# Redesigning an antibody against a Bacillales DNA methyltransferase

The target is a protein from Bacillales annotated as a DNA methyltransferase, possibly just one domain of it. The site is made mostly of loops, with helices contributing a few residues, and mixes hydrophobic and charged side chains.

Target sequence: MDEELRESILGALEQVIDPELGIDIVNLGLVYDLDLDDSGKCTVTMTLTAMGCPLAGVIVDQVQTALRDLPEVKETEVNIVWNPPWSKDRLSRYAKIALGIS

Starting antibody Fv: VH: QVQLVQSGAEVKKPGASVKVSCKASGYNFEKYMIHWVRQAPGQGLEWMGRIILVIGVPKYAPRLQDRVTMTRDTSTSTVYMELSSLRSEDTAVYYCARTEDPGPPLPYWGQGTTVTVSS VL: DVVMTQSPLSLPVTLGQPASISCKSSQSLLLSSGINFLNWFQQRPGQSPRRLIYEASKRASGVPDRFSGSGSGTDFTLKISRVEAEDVGVYYCMQDANTIITFGQGTRLEIK

Predicted structure:
């Protein structure tokens, strides 16, 4: 995937707000990997900040919706993983300030 | 096996604060959320809030947000709920409960902590 | 906040007979994922609440098949096909469709 397309996908994913924290999944550092194959299938590998969030499926749906308007993306698969474990070190500076974390 | 063991009963006067502990064992403490739910005598269940344990970020019920504080100590696998400016209406049993993966509702509950607020 | 309204609040039932409890929410609990975020809990006298039903209709592990849940959107029902003595207690619906959880008022089930 070229860098321009990767930045477009990440930009679209900034529309996806984690309902538990009120911050987008990109600034939370929840997106681990993006892959786009030759058929236009985008695989978003991501995590969540806690297991047992009842709204995880809402996040998955929002990711699929956010990428639907990108012409290069024909299909989106969301892969929720728990390894490596998420940590606060993955937060952007903006997200740390918004959450009150040093 | 998952266990949530809460601190013992408390008697408080109006205007005081109470801090209830919930010690978790049998699982990876930081990977889940802990919710707090209370129940006044003869009344229904009232959700107070929850804390995301890996990051220590709480969210509170709007009715209580000015008086409730939730914290955790990862080194002891313990969650705390503190309620300040106590009133007689805060007399209740206070429960901690843990989330489950994938996102099902609260399958694990502590035994409850009775807090009595009386003059 | 999503208001959850249960009826009846008191439900005397003859042993072995069916019981039905209604729960209505002030807004839809059916999210874009196609899932209804409506749950049922049982609280026996002197005990912590126990999960019965999740996603409106799925029984939790260890829950007898005489318990069933149905409904969608704003209207939900818990049914017990044949009430047993151990079913005495208070039943709560609960929504987790957003970050603020709310419970119904509870329905007290008693054997008459």
């Amino acid at each position: 995937m070229d860098e321009e397309l990767r930045e477009s996908i990440l930009g679209a994913l900034e529309q996806v707000i984690d309902p538990e924290l009120g911050i987008d999944i990109v600034n939370l550092g929840l997106v681990y990997d993006l892959d786009l194959d030759d058929s236009g299938k985008c695989t978003v590998t991501m995590t969540l900040t806690a297991m047992g969030c009842p709204l995880a499926g809402v996040i998955v749906d929002q990711v699929q919706t956010a990428l639907r308007d990108l012409p290069e993306v024909k299909e989106t698969e969301v892969n929720i993983v728990w390894n490596p474990p998420w940590s606060k070190d993955r937060l952007s500076r903006y997200a740390k300030i918004a959450l009150g974390i040093s | 096996q998952v266990q949530l063991v809460q601190s013992g009963a408390e008697v408080k006067k109006p205007g005081a604060s109470v801090k209830v502990s919930c010690k978790a064992s049998g699982y990876n403490f930081e990977k889940y959320m802990i919710h707090w739910v209370r129940q006044a005598p003869g009344q229904g269940l009232e959700w107070m809030g929850r804390i995301i344990l890996v990051i220590g970020v709480p969210k509170y019920a709007p009715r209580l947000q000015d008086r409730v504080t939730m914290t955790r100590d990862t080194s002891t696998s313990t969650v705390y709920m503190e309620l300040s400016s106590l009133r007689s209406e805060d007399t209740a049993v206070y429960y901690c409960a843990r989330t489950e993966d994938p996102g099902p509702p609260l399958p694990y509950w502590g035994q409850g902590t009775t807090v009595t607020v009386s003059s | 906040d999503v208001v959850m309204t249960q009826s009846p609040l008191s439900l005397p039932v003859t042993l072995g007979q069916p019981a039905s409890i209604s729960c209505k929410s002030s807004q839809s609990l059916l999210l874009s994922s196609g899932i209804n975020f409506l749950n049922w809990f049982q609280q026996r006298p002197g005990q912590s609440p126990r999960r019965l039903i999740y996603e409106a209709s799925k029984r939790a592990s260890g829950v007898p098949d005489r318990f069933s849940g149905s409904g969608s959107g704003t209207d939900f029902t818990l049914k017990i096909s044949r009430v047993e003595a151990e079913d005495v207690g208070v039943y709560y619906c609960m929504q987790d469709a957003n970050t603020i959880i709310t419970f119904g008022q509870g329905t007290r089930l008693e054997i008459k």

HC and LC mark the antibody's heavy and light chains; residues without either label belong to the target. Numbering runs sequentially along each chain. Every structure and effect here comes from comparing computer predictions, with nothing measured.

## HC p.Ile52Lys and HC p.Asp101Thr

The first mutant puts lysine at HC Ile52, which rests on Leu21, and threonine at HC Asp101, which touches Met51. Under these changes, predicted affinity drops sharply, and no reliable pose emerges. Burying a charge beside Leu21 is a plausible cause, though the threonine may contribute.

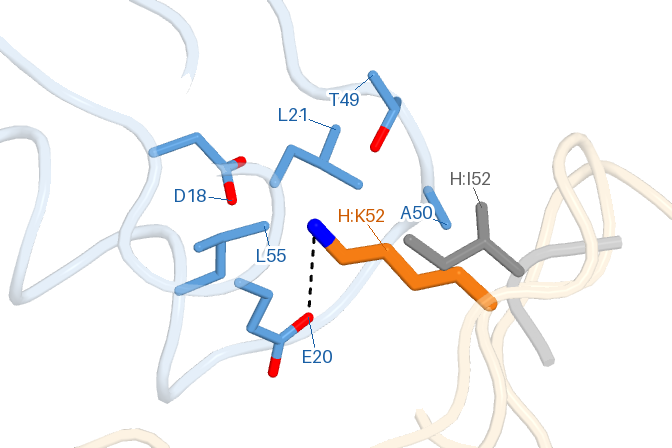
HC p.Ile52Lys near Glu20, Leu21 and Thr49, with the old side chain gray, the new one orange and target residues blue. Only one of the repeated predictions is pictured each time, with dashes for its possible hydrogen bonds; a bond that most other predictions lack is treated as absent in the text.

## HC p.Arg50Tyr and HC p.Val54Pro

Tyrosine replaces HC Arg50, which forms a salt bridge with Glu20 and a hydrogen bond to its backbone. Proline replaces HC Val54, a neighbor of Trp86. With both, the binder is expected to hold much less firmly than the start. Its placement is uncertain, but tyrosine cannot supply the lost charge, and proline may strain the loop.

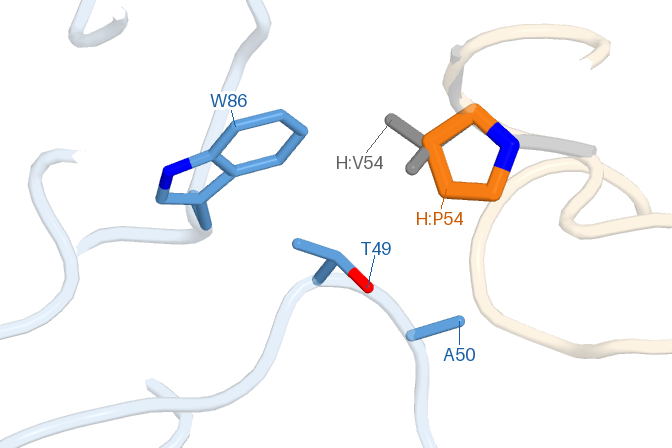
HC p.Val54Pro with Thr49, Ala50 and Trp86.

## HC p.Lys31Ile and LC p.Asn98Ile

HC Lys31 lies against Met51, their backbones hydrogen-bonded, while LC Asn98 grazes Leu55. Both become isoleucine. If tested, this mutant should come out behind the starting design. Without a dependable pose, the cause stays open.

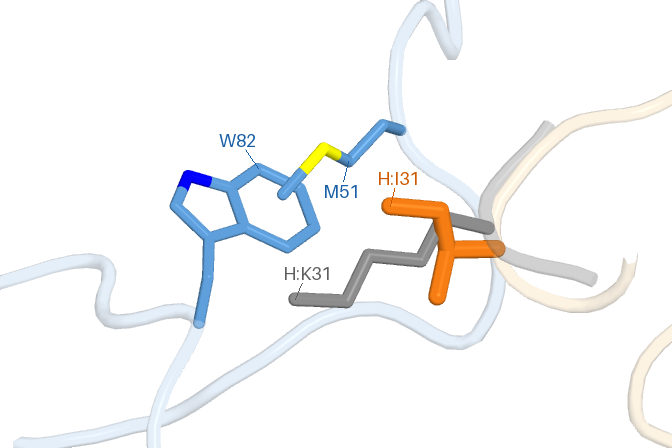
HC p.Lys31Ile with Met51 and Trp82.

## HC p.Ile55Trp and HC p.Gly103Tyr

HC Ile55, nestled against Trp86 and Ile101, becomes tryptophan; HC Gly103, with no lasting contact, becomes tyrosine. Under this pair, modelled affinity falls steeply. The complex is poorly defined, perhaps because one or both large rings lack room.

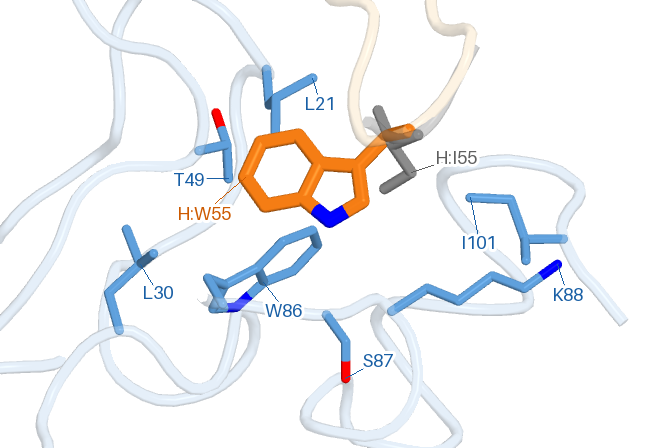
HC p.Ile55Trp laid onto the earlier design's pose, near Trp86, Lys88 and Ile101.

## HC p.Arg50Ser, HC p.Val57Leu and LC p.Asp96Ser

Serines replace HC Arg50, the partner of Glu20, and LC Asp96, which meets Pro54. HC Val57, on Leu21, becomes leucine. With these changes, the predicted grip is far weaker and the pose unresolved. A second setback on removing the arginine suggests its salt bridge matters, though neither mutant isolates it.

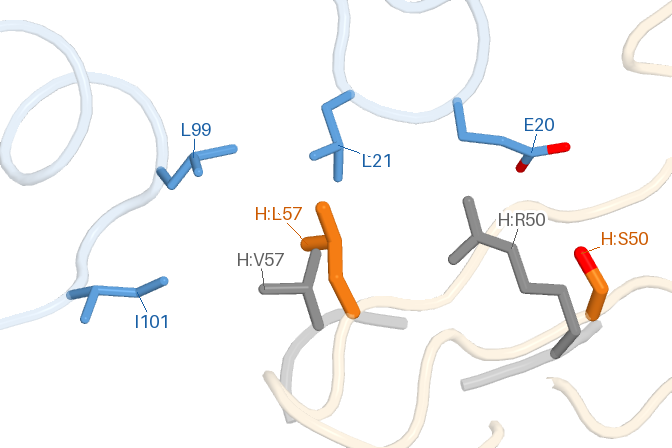
HC p.Val57Leu and HC p.Arg50Ser with Glu20, Leu21 and Leu99.

## HC p.Lys31Asn

Here only HC Lys31, the neighbor of Met51, changes, to asparagine. In a test, it should finish about level with the start, which remains the best design so far. Both the packing and the hydrogen bond survive, suggesting that this contact does not need lysine's charge.

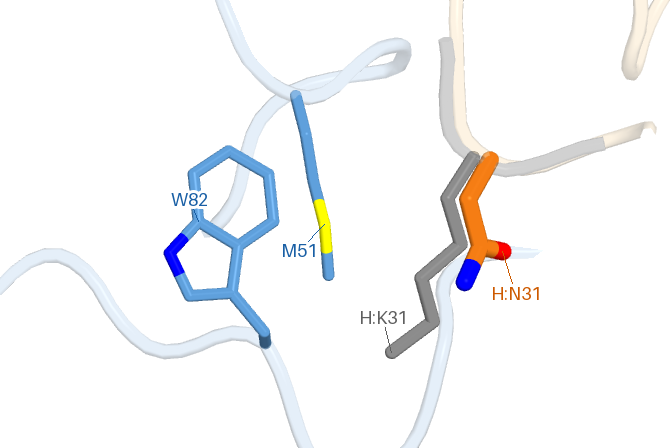
HC p.Lys31Asn with Met51 and Trp82.

## HC p.Ile55Val and LC p.Ala97Trp

HC Ile55 shrinks to valine beside Trp86 and Ile101, while LC Ala97, just brushing Leu55, grows to tryptophan. Under these changes, computed affinity moves downward. No clear pose shows whether lost packing or added bulk is responsible.

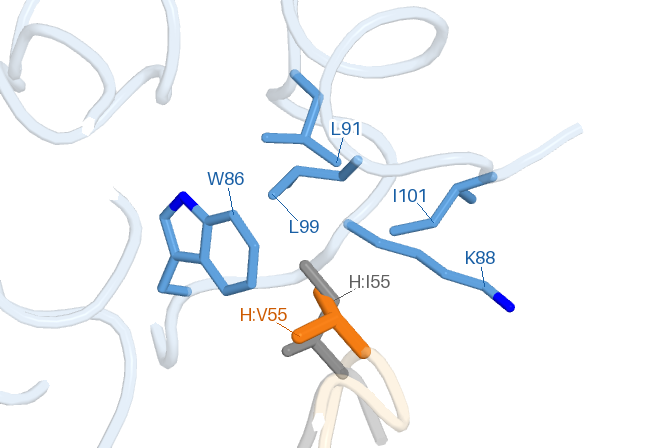
HC p.Ile55Val with Trp86, Lys88 and Ile101.

## HC p.Ile55Met, HC p.Asp101Asn and LC p.Phe37Val

Methionine replaces HC Ile55 against Trp86 and Ile101, asparagine replaces HC Asp101 against Met51, and valine replaces LC Phe37 against Pro54 and Leu55. With all three, the binder is predicted to hold less firmly. The geometry is uncertain, but valine probably cannot cover the surface the phenyl ring does.

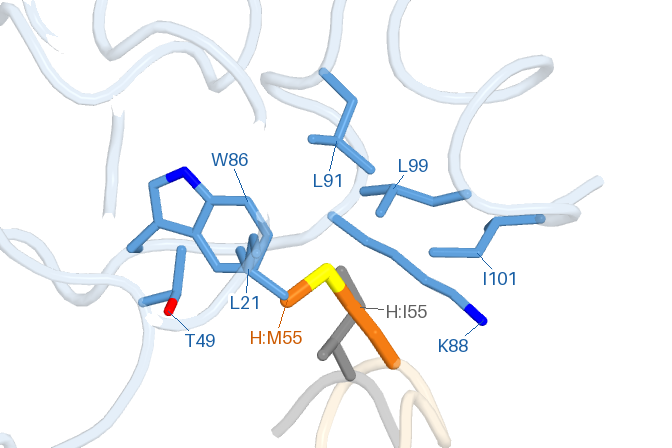
HC p.Ile55Met with Leu21, Trp86 and Ile101.

## HC p.Val57Glu and HC p.Glu100His

HC Val57, on Leu21, becomes glutamate, and HC Glu100, faintly touching Gly52, becomes histidine. If tested, this mutant should trail the start by a wide margin. It finds no convincing pose; a carboxylate may be costly next to a hydrophobic leucine.

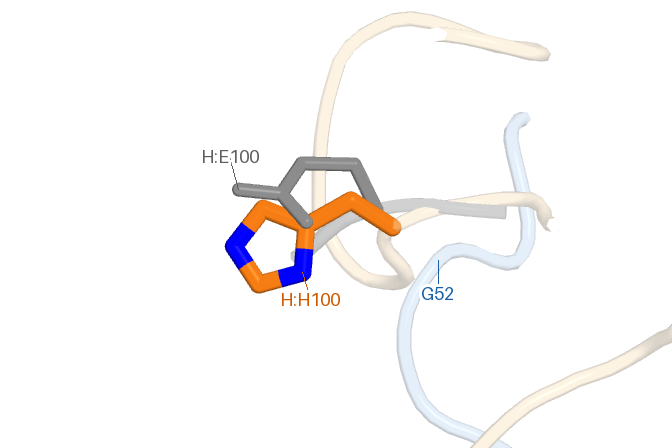
HC p.Glu100His laid onto the earlier design's pose, with Gly52.

## HC p.Lys31Asp and HC p.Val57Ile

Aspartate replaces HC Lys31 beside Met51, and isoleucine replaces HC Val57 beside Leu21. Under this pair, predicted affinity moves upward, and both changes carry forward.

HC Asp31 keeps the Met51 contacts, HC Ile57 reaches Leu99 as well as Leu21, and HC Ile55 now meets Lys88. Fuller hydrophobic packing could explain the gain, though the aspartate may share the credit.

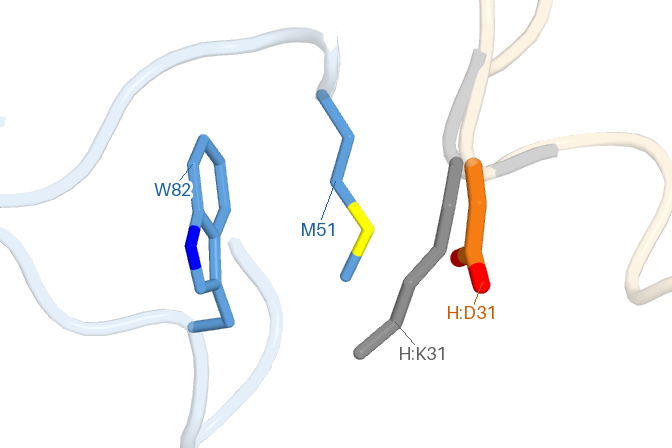
HC p.Lys31Asp with Met51 and Trp82.

## HC p.Met33Ile, LC p.Ser32Met and LC p.Ser33Met

HC Met33, now against Glu20, Ala50 and Cys53, becomes isoleucine. Methionines replace LC Ser32, hydrogen-bonded to Asp61, and LC Ser33, on Gly57. With these changes, the binder is expected to hold far less firmly than the best design so far. No trustworthy pose results; the lost hydroxyl and the altered shapes are both suspects.

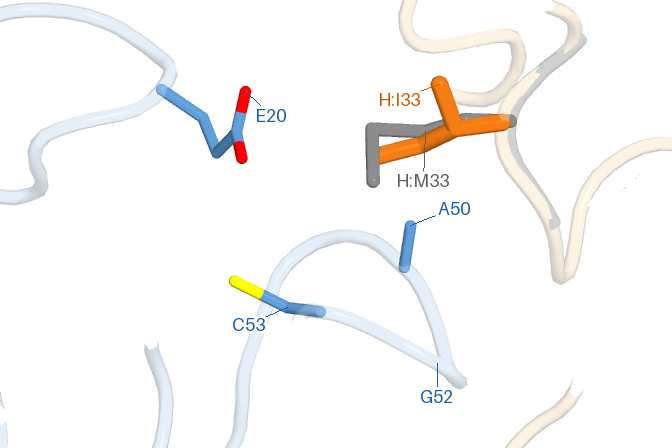
HC p.Met33Ile laid onto the earlier design's pose, near Glu20, Ala50 and Cys53.

## HC p.Ile52Leu, HC p.Thr99Tyr and LC p.Ala97Ser

HC Ile52, on Leu21 and Thr49, becomes leucine. HC Thr99, which touches Gly52 and hydrogen-bonds to the Met51 backbone, becomes tyrosine. LC Ala97, skimming Leu55, becomes serine. If tested, this mutant should come out ahead, so it becomes the best design so far.

The leucine and serine keep their predecessors' contacts. HC Tyr99 gives up the hydrogen bond but spans Gly52 and Pro54, while LC Phe37 gains Val58 and HC Met33 loses Ala50. Broader packing may outweigh the losses, although no single change can be credited.

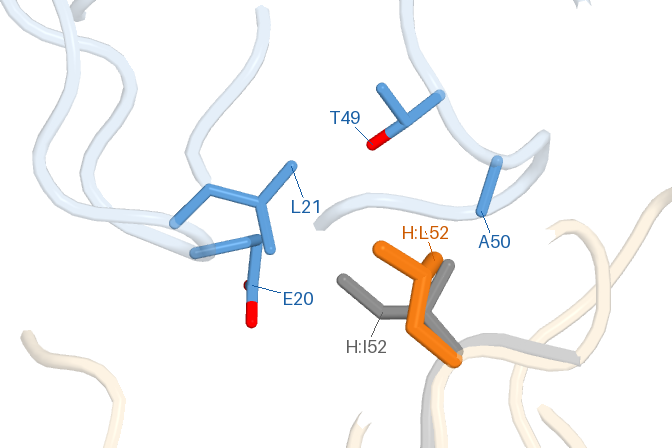
HC p.Ile52Leu with Glu20, Leu21 and Thr49.

## HC p.Pro102Gly and LC p.Ile101Tyr

HC Pro102 becomes glycine and LC Ile101 becomes tyrosine; neither old residue consistently touches the target. Under these changes, modelled affinity rises, and both are kept. The tyrosine only grazes Pro54 and the glycine makes no stable contact, so direct contacts explain little.

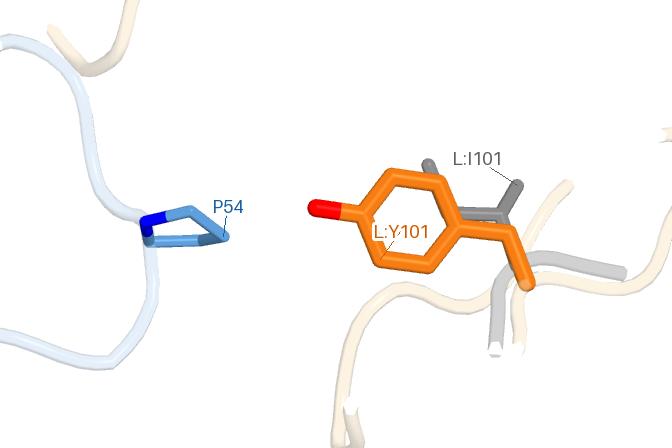
LC p.Ile101Tyr with Pro54.

## LC p.Asp96Leu

LC Asp96, against Pro54, becomes leucine. With this change alone, the predicted hold is much weaker. Leucine still meets Pro54, but other contacts shift: HC Ile55 trades Lys88 for Leu21, LC Ser33 trades Val58 for Asp61, and HC Asp101 picks up Pro54. The aspartate may help position the loops, which would also fit the earlier loss involving serine here.

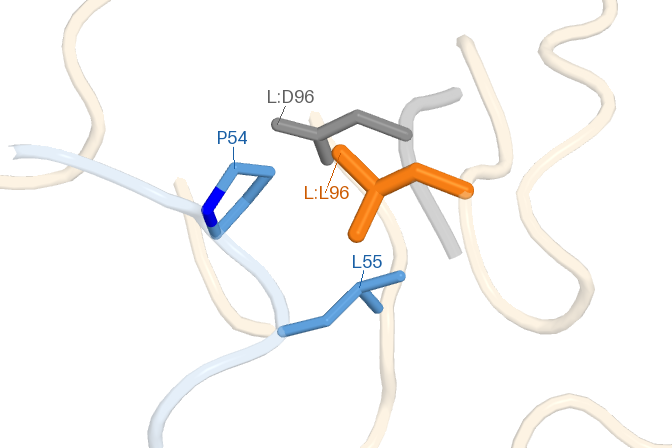
LC p.Asp96Leu with Pro54 and Leu55.

## HC p.Met33Asp, HC p.Leu52Ile and HC p.Glu100Asp

Aspartates replace HC Met33, on Glu20, and HC Glu100, which has no persistent contact. HC Leu52, on Leu21 and Thr49, reverts to isoleucine. In a test, this mutant should land far behind the best design so far. Its pose is unsettled, but isoleucine was tolerated earlier, so an acid near Glu20 seems a likelier cause.

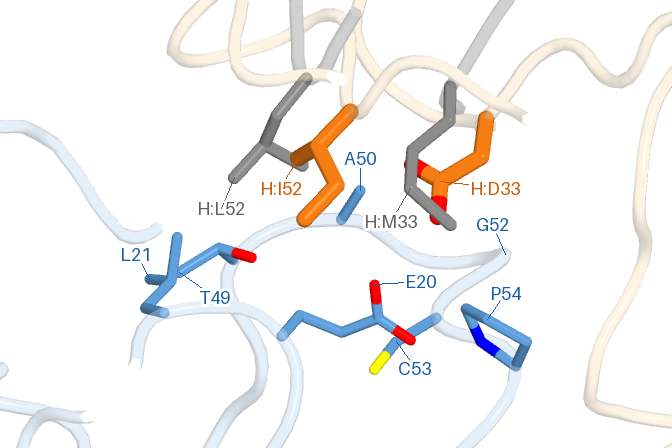
HC p.Leu52Ile and HC p.Met33Asp with Glu20, Leu21 and Thr49.

## HC p.Met33Asp and LC p.Asn98Thr

HC Met33, on Glu20, again becomes aspartate, while LC Asn98, at the fringe of Leu55, becomes threonine. Under this pair, computed affinity plunges. HC Asp33 sits close to Glu20, the threonine has no regular contact, and HC Ile55 gains Leu21. Repulsion between the acids would fit both mutants carrying HC Asp33.

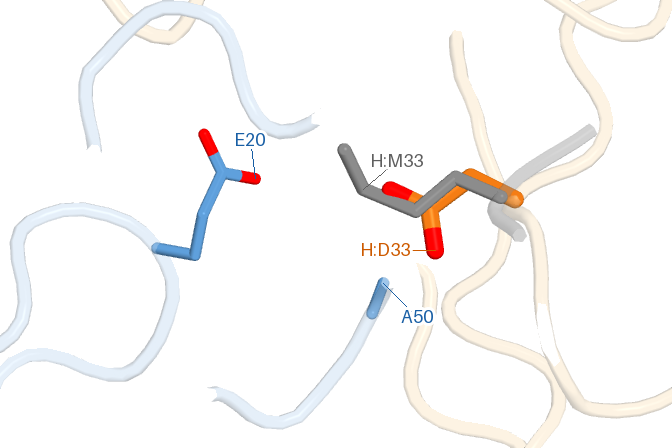
HC p.Met33Asp with Glu20 and Ala50.

## HC p.Leu106Phe

HC Leu106, which makes no sustained target contact, becomes phenylalanine. With it, the binder is predicted to hold more firmly, and the change is kept. The ring also stays off the target, but HC Asp101 gains a backbone hydrogen bond with Gly52 and packing against Pro54, while LC Leu31 loses Val58. The effect is probably indirect, through the shape of the third HC binding loop.

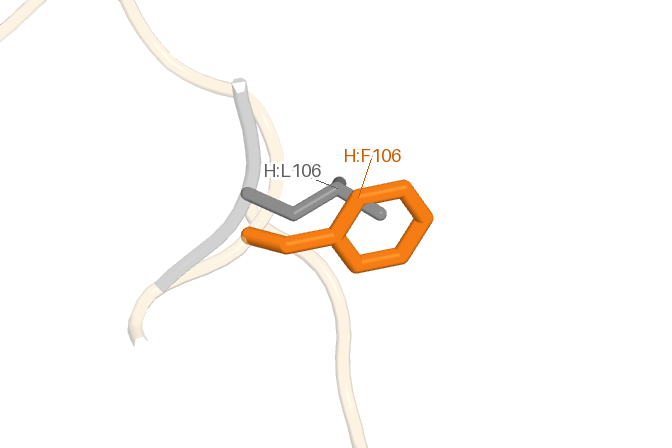
HC p.Leu106Phe, with no target residue close enough to draw.

## HC p.Asp31Thr

HC Asp31, which touches Met51 and bonds to its backbone, becomes threonine. If tested, this mutant should fall behind the best design so far. Both contacts persist, so they do not explain the loss. Threonine, like the isoleucine tried earlier, branches next to the backbone, which may suit this loop poorly.

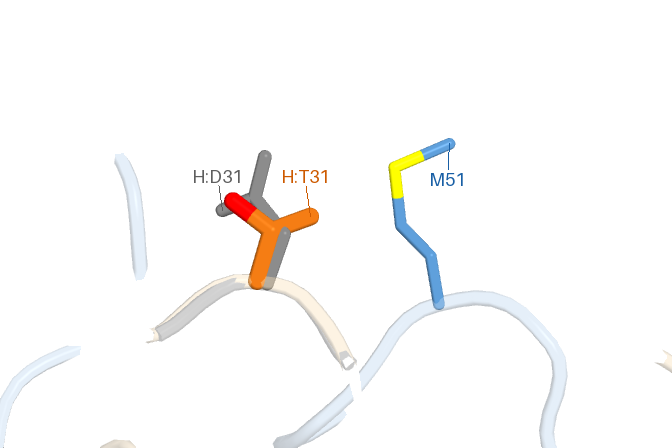
HC p.Asp31Thr with Met51.

## The resulting design

The overall best is the mutant that added HC p.Leu106Phe, and it is predicted to bind far better than the start. It also carries HC p.Lys31Asp, HC p.Ile52Leu, HC p.Val57Ile, HC p.Thr99Tyr, HC p.Pro102Gly, LC p.Ala97Ser and LC p.Ile101Tyr.

Final sequence: VH: QVQLVQSGAEVKKPGASVKVSCKASGYNFEDYMIHWVRQAPGQGLEWMGRILLVIGIPKYAPRLQDRVTMTRDTSTSTVYMELSSLRSEDTAVYYCARYEDGGPPFPYWGQGTTVTVSS VL: DVVMTQSPLSLPVTLGQPASISCKSSQSLLLSSGINFLNWFQQRPGQSPRRLIYEASKRASGVPDRFSGSGSGTDFTLKISRVEAEDVGVYYCMQDSNTIYTFGQGTRLEIK

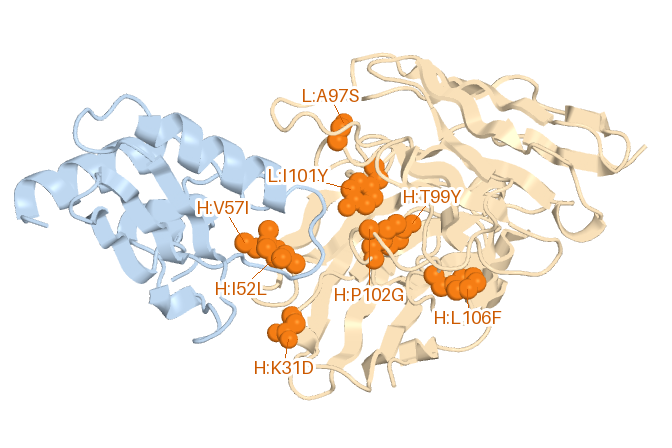
The final complex, with the target pale blue, the binder pale orange and side chains that differ from the start as orange spheres.

## What this target wants

The predictions favor medium-sized hydrophobic side chains across the second HC binding loop: HC Leu52, HC Val54, HC Ile55 and HC Ile57 together cover Leu21, Thr49, Trp86, Leu99 and Ile101. They also favor a positive partner for Glu20, supplied by HC Arg50, with uncharged HC Met33 alongside.

Along the stretch from Met51 to Leu55, the favored design makes backbone hydrogen bonds through HC Asp31 and HC Asp101, adds aromatic packing from HC Tyr32 and LC Phe37, and keeps LC Asp96 beside Pro54. Residues off the interface, such as HC Phe106, can help too.

The clearest things to avoid are leucine at LC 96 and threonine at HC 31, each tried alone. Combined changes also argue, less directly, against removing HC Arg50, placing an acid at HC 33, putting charges beside Leu21, or reshaping HC Ile55.